# Side-chain replacements in a minibinder for PumA

A threonine on a strand of the Pseudomonas monooxygenase PumA offers a partner both its backbone and its hydroxyl for hydrogen bonding. The surface around it is the target of this 63-residue minibinder.

Target sequence: MLIPSSYCCTDDQCPAASERSPCYAQLIDIEVEPASQLSLALEQNAHLQRLERCFRNCPGYLSASLHPSEDGQHVLNYTCWRSREDCERAWQAREDAQGPLSAGVWRLGAKSVRFETFLVDAEGC

Starting binder: QRLEMSAKRLREVTRFLRRIMGLSPHEHFHIELETEHIIHPEDAGGESPYPVYRRRLRAARAQ

Backbone model:
């Protein structure tokens, strides 16, 4: 029985719904001074690019992106996975203890960092 | 402690997730905040909200 991933049910030519339905997301929200936003975004983006090279070949990895907020006070790093389990396996498979956040953001003046994870249920998921 | 998210933040996170996941504006979409963890400069190098990474940090400290 398929509880519709509605976007996949309305487009029968899509790849298999399970391959395109992200169900887990990680958010890193870095609070910054506006003057430091660009430097921090570049620093975290470089760190993210290194992580993404490892994750690109991990089952369940879907995407990662980094967004400076419009008000200049945040740098937002989103990472999407097909499932929590795939995310956990990918992190466990890494050879080093480096985490999701570049230590450099602190040297650049990050005021705080909020780590959030989300279970995602796109219509019928 | 109860995990909370302001309406403004919920709207912002939902909008970004919809965009990066390629969902149309008409697709029904629900998120649930699973975990939240805030660290400050004085706590740098501390815990991660990612369950797997958090377990690795705890194991390393126990040794």
């Amino acid at each position: 029985m398929l509880i519709p991933s509605s976007y996949c049910c309305t487009d029968d030519q899509c790849p298999a719904a399970s391959e395109r339905s992200p169900c887990y997301a990680q958010l890193i929200d870095i609070e910054v001074e506006p003057a430091s936003q660009l430097s921090l975004a570049l620093e975290q983006n470089a760190h993210l690019q290194r992580l993404e090279r490892c994750f690109r070949n991990c089952p369940g990895y879907l995407s990662a992106s980094l967004h400076p907020s419009e008000d200049g006070q945040h740098v937002l790093n989103y990472t999407c996975w097909r499932s929590r389990e795939d995310c956990e396996r990918a992190w466990q498979a890494r050879e080093d203890a480096q985490g999701p956040l570049s230590a450099g953001v602190w040297r650049l003046g990050a005021k705080s960092v909020r780590f959030e994870t989300f279970l995602v249920d796109a219509e019928g998921c | 402690q109860r995990l909370e998210m302001s309406a403004k933040r919920l709207r912002e996170v939902t909008r970004f997730l919809r965009r990066i996941m390629g969902l149309s504006p008409h697709e029904h979409f629900h998120i649930e905040l699973e975990t939240e963890h805030i660290i400050h400069p004085e706590d740098a190098g501390g815990e991660s909200p990612y369950p797997v990474y958090r377990r690795r940090l705890r194991a390393a400290r126990a040794q």

All structures and outcomes here are computed, not measured, reflecting how a structure predictor rates each variant's interface.

The binder's strand pairs with the target's backbone from V113 to D121, passing that threonine, T117. Its first helix covers target H67, Y78 and F118, and its second approaches target F115. Each candidate is built on and compared with the incumbent, the best design so far.

## I20V/F29L

Binder I20, in the first helix, rests on target Y78, and loop residue F29 on target V120 and A122. The candidate scores far above the start and becomes the incumbent. In a shifted pose, V20 reaches target H67 as well as Y78, L29 keeps A122, and binder F16 gains target L27. Smaller side chains may let the helix settle better, though neither replacement is tested alone.

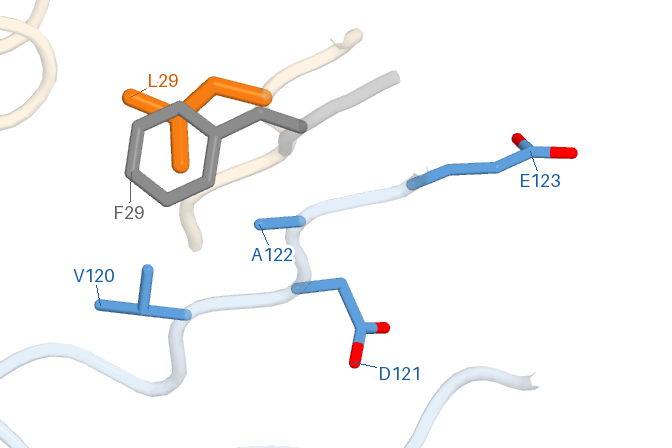
F29L near target V120 to E123, with the old side chain gray, the new one orange and target residues blue. Throughout, dashed lines are the polar contacts of just the one model drawn; a bond that most other predictions lack is treated as absent in the text.

## V13L/A44K

Binder V13, in the first helix, touches target F118, while loop residue A44 meets target W106. The pair brings a predicted loss and is dropped. L13 adds target Y78, K44 finds no stable partner, and binder F16 slides from target L27, H67 and L76 toward A64, S65 and C80. The bulkier leucine may displace the helix, or the lost tryptophan contact may matter.

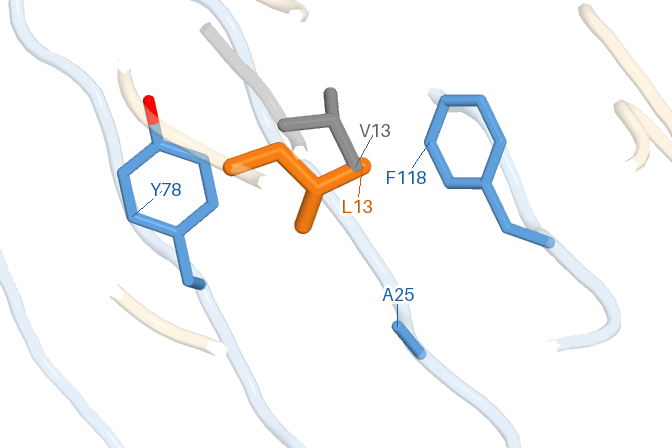
V13L among target A25, Y78 and F118, with the old binder superposed on the new pose.

## H37F

On the binder's strand, H37 pairs through its backbone with target F115. Phenylalanine outperforms it in silico and is carried forward. The backbone bond persists, while binder E36 gains packing against target R114 and binder H40 against target S112. The ring has no steady contact of its own, so it may help by favoring strand geometry.

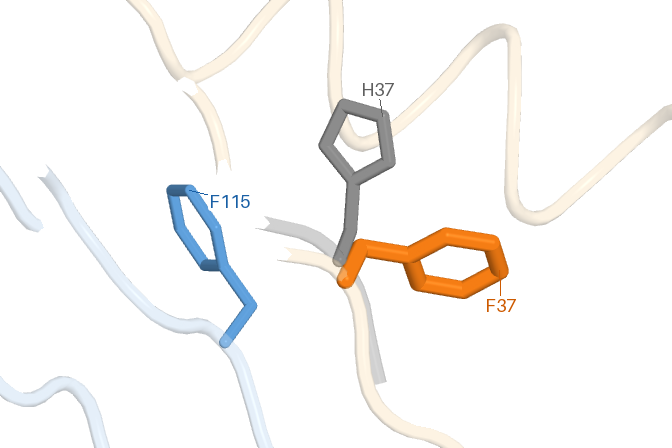
H37F beside target F115.

## E27L/H30F

In the binder's loop, E27 grazes target E123 and H30 pairs with the backbone of target D121. These replacements are expected to enhance affinity, and both join the incumbent. L27 remains peripheral, F30 adds backbone hydrogen bonding to D121, and binder L23 now meets E123. Removing a negative charge near these acidic residues could help, as could a better-seated loop.

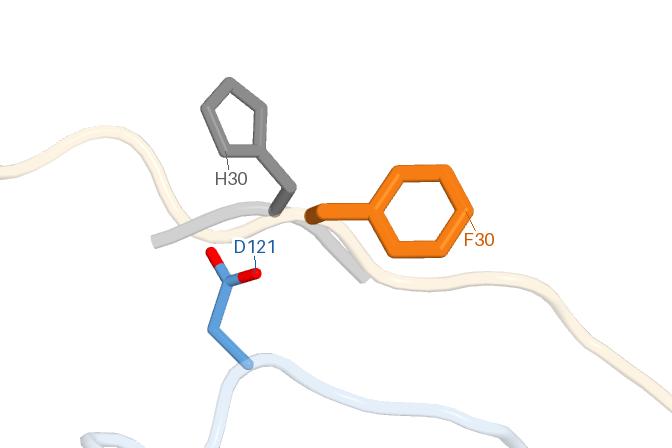
H30F beside target D121.

## E36N/Y50T

Binder E36, on the strand, forms a salt bridge with target R114, close to target E116. Binder Y50, in the second helix, lies against target Q98, G99 and P100. The predicted loss is large, and the incumbent stays. No reliable pose emerges, so lost charge pairing and lost aromatic packing are only plausible causes.

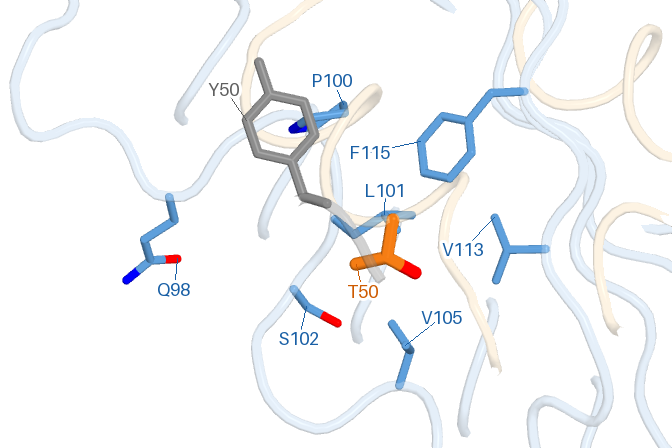
Y50T overlaid on the earlier pose, near target Q98, P100 and F115.

## I39K/Y53A

Binder I39 pairs with the backbone of target V113 and, like Y53 of the binder's second helix, leans on target F115. By the model, this candidate is much less likely to bind, and it is set aside. Its placement is uncertain, but adding a charge and removing a ring probably spoil the hydrophobic cover over F115.

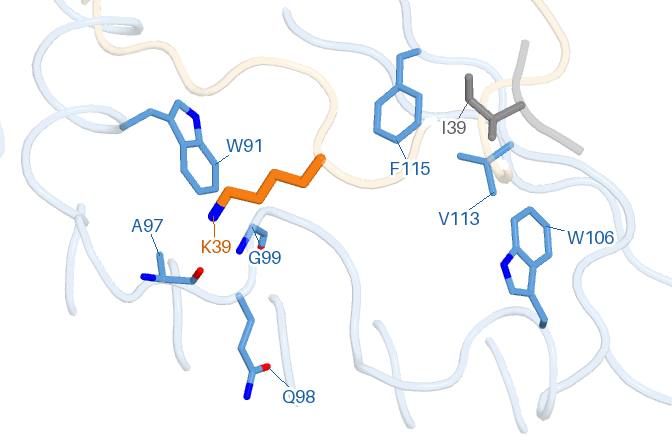
I39K placed in the earlier pose, near target W106, V113 and F115.

## L23H

Binder loop residue L23 sits against target E123. Histidine scores far below it, so leucine remains. H23 holds no lasting contact, and binder F16 loses target L27, H67 and Y78. The leucine may brace the loop that positions the first helix.

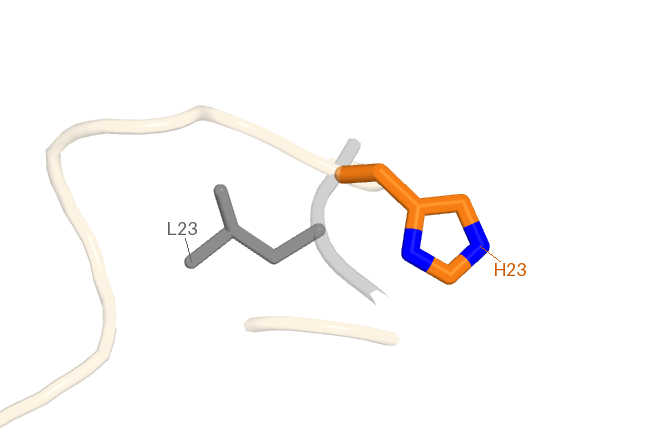
L23H with the old binder superposed on the new pose and no target residue close enough to draw.

## M5G

Near the binder's N-terminus, M5 only brushes target E116 and F118. The candidate scores about level with the incumbent and is not adopted. G5 has no steady partner, and nearby helix contacts are both gained and lost, suggesting that methionine contributes little.

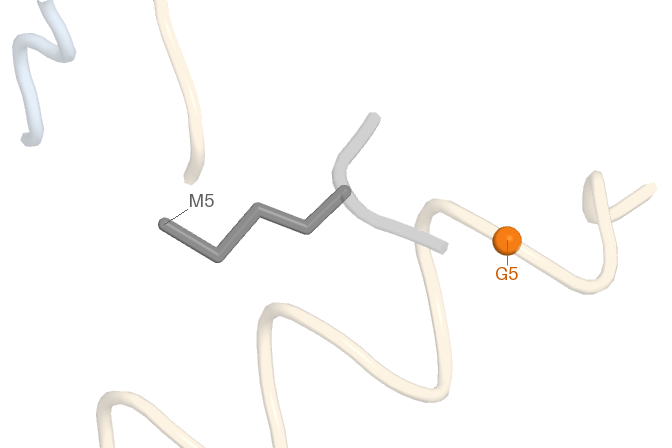
M5G with the old binder overlaid on the new pose and no target residue within drawing range.

## M5F/F37I

Binder M5 skims target E116 and F118, and binder F37 shares backbone bonding with target F115. The combination underperforms in silico and is discarded. F5 makes no stable contact and I37 keeps the backbone bond, so contacts do not explain the loss. Isoleucine also suits strands, hinting that strand preference may not be all that counts at 37.

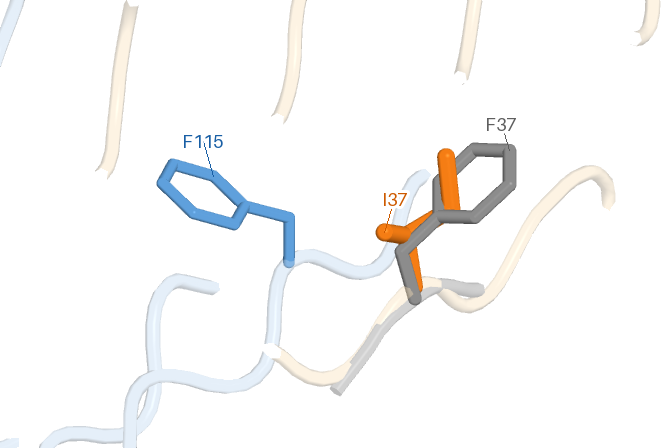
F37I beside target F115.

## F30H/I38E

Binder F30 bonds through its backbone to target D121, and strand residue I38 lies along target R114. The replacements are expected to reduce affinity sharply, and neither is kept. E38 gains a salt bridge to R114 and a hydrogen bond to target S112, but approaches target E31. That repulsion may outweigh the gains, while H30 also gives up some bonding to D121.

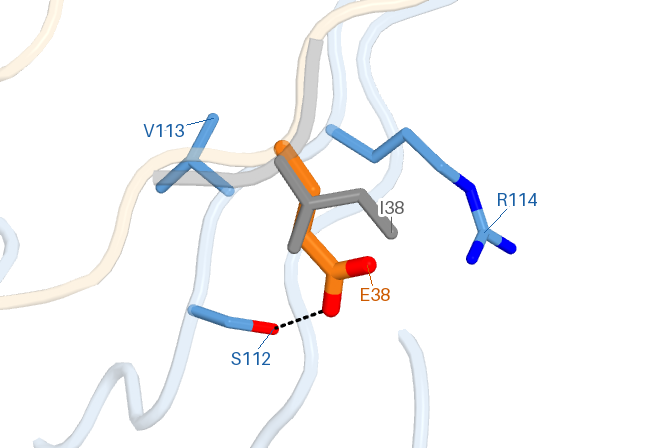
I38E alongside target S112, V113 and R114.

## R9P/E32L

Binder R9, in the first helix, forms salt bridges with target D29 and E116, while strand residue E32 pairs with and rests on target L119. This candidate scores far below the incumbent, which stands. L32 preserves the L119 contacts, but P9 loses the bridges and the pose moves. Proline, which also disrupts helices, is the likelier cause.

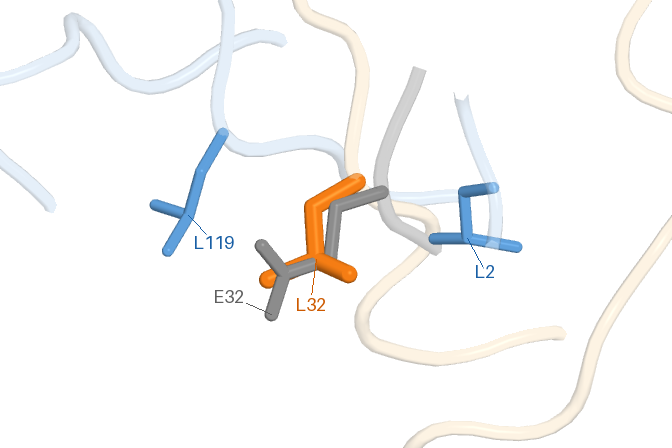
E32L near target L2 and L119.

## L29I/E34Y

Binder L29 touches target E123 and G124. Mid-strand, binder E34 hydrogen-bonds to target Y24 and T117 and pairs its charge with target R84. A large predicted loss rules the candidate out. The model cannot place it with confidence; tyrosine presumably fits poorly in the carboxylate's polar niche, though I29 may contribute.

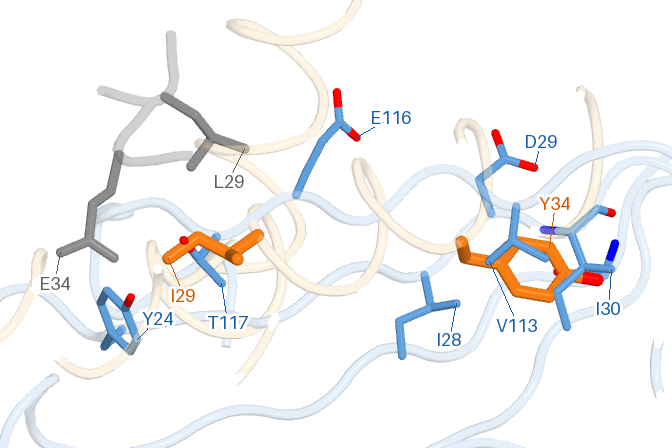
L29I/E34Y superposed on the earlier pose, with target Y24, E116 and T117 among the residues drawn.

## E36F

Binder E36 lies against target R114 and E116, opposite in charge to the first and alike to the second. Phenylalanine underperforms badly in silico, so glutamate stays. F36 touches only E116. The salt bridge to R114 appears to be worth more than relief from the neighboring acid, which also fits E36N/Y50T.

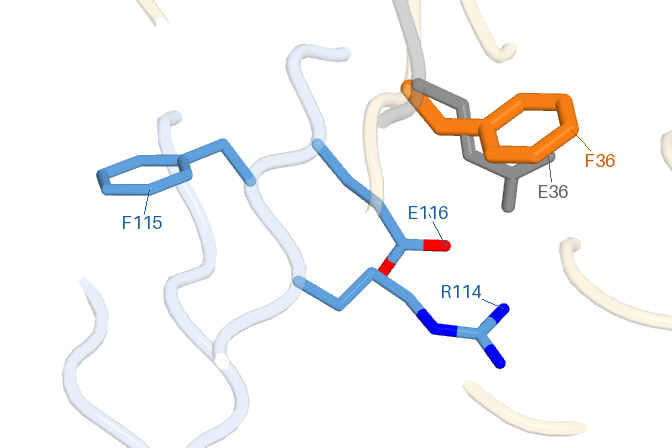
E36F facing target R114, F115 and E116.

## F37D/I39V

Binder F37 and I39 pair with the backbones of target F115 and V113, and I39 also presses against F115. The model finds this candidate far less likely to bind, leaving the incumbent in place. There is no dependable pose to inspect. Aspartate is a poor strand former and valine offers less surface, so both could loosen the pairing.

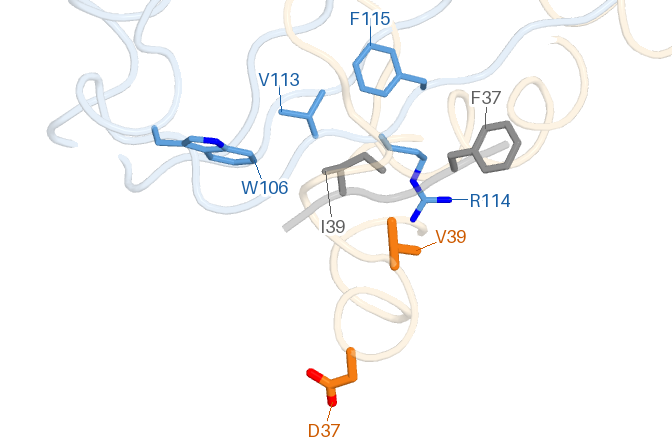
F37D/I39V overlaid on the earlier pose, near target W106, V113 and F115.

## E34M/P41S

Binder E34 engages target Y24, R84 and T117, and loop residue P41 rests on target W106. The result is a steep predicted loss, and both replacements are dropped. The binding geometry is unresolved. Methionine cannot reproduce the salt bridge and serine may slacken the loop, so either could be responsible.

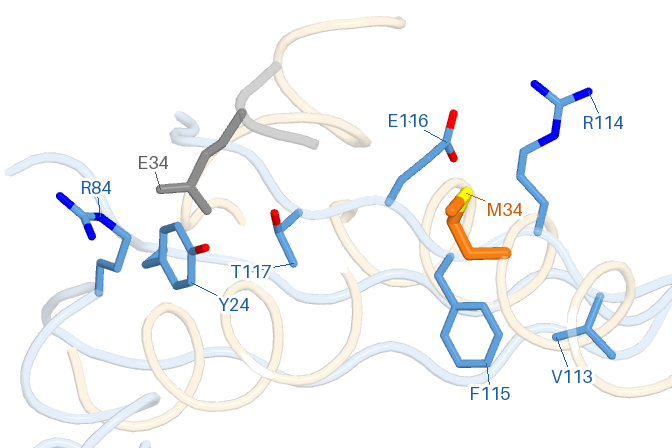
E34M set in the earlier pose, near target Y24, R84 and T117.

## E34Y/T35Q

Binder E34 and T35 both hydrogen-bond to target T117 through backbone and side chain. Replacing them is expected to reduce affinity greatly, and the incumbent holds. With no trustworthy pose, disruption of the polar network around T117 remains an inference.

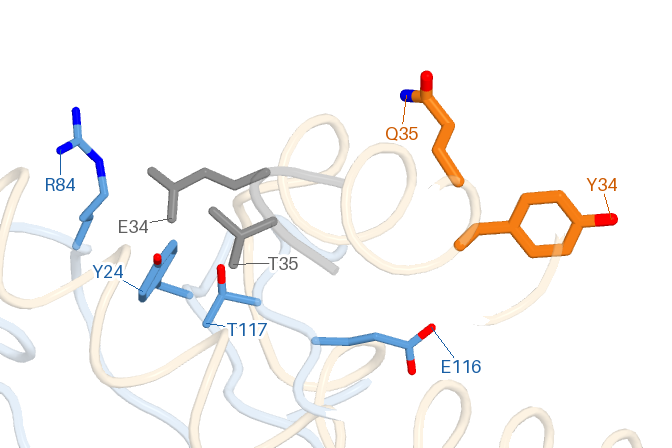
E34Y/T35Q superposed on the earlier pose, beside target Y24, R84, E116 and T117.

## L17P/E34A

Binder L17, in the first helix, contacts target Y78 and F118, while binder E34 links target Y24, R84 and T117. The candidate scores far below the incumbent and is not retained. It has no convincing placement. Proline probably distorts the helix and alanine removes the carboxylate, but their effects cannot be separated.

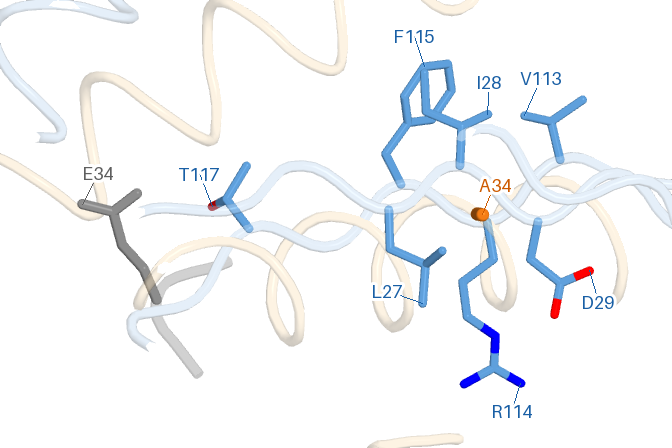
E34A overlaid on the earlier pose, with target R114, F115 and T117 among the residues drawn.

## I20V/E27L/F29L/H30F/H37F

The best design overall carries these replacements. It scores far above the start and has a confidently predicted interface.

Final binder: QRLEMSAKRLREVTRFLRRVMGLSPHLHLFIELETEFIIHPEDAGGESPYPVYRRRLRAARAQ

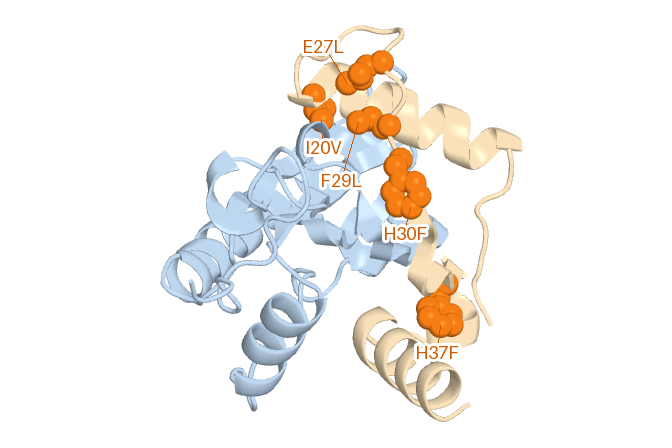
The final complex, target pale blue and binder pale orange, with the I20V/E27L/F29L/H30F/H37F side chains as orange spheres.

The predictions favor a binder strand paired along target V113 to D121, supported by well-placed charges: binder R9 against target D29 and E116, binder E36 against target R114, and binder E34 against target R84, with E34 and T35 both bonding to target T117. Of these, only E36 is tested alone, although every candidate that replaces E34 suffers a large predicted loss.

Around that strand, the model prefers hydrophobic side chains of fitting size. Binder V13, F16, L17 and V20 cover the target patch of L27, H67, Y78 and F118, while binder I39, P41, P49, Y50 and Y53 cover the region around target F115, W106 and P100. Single replacements support leucine at binder position 23 and phenylalanine at 37; the evidence for V20, L27, L29 and F30 comes from pairs.

The predictions argue against proline in the first helix, losing the charge at 36, and, more tentatively, added bulk at 13 or charged residues at 37 to 39, even where a new salt bridge forms.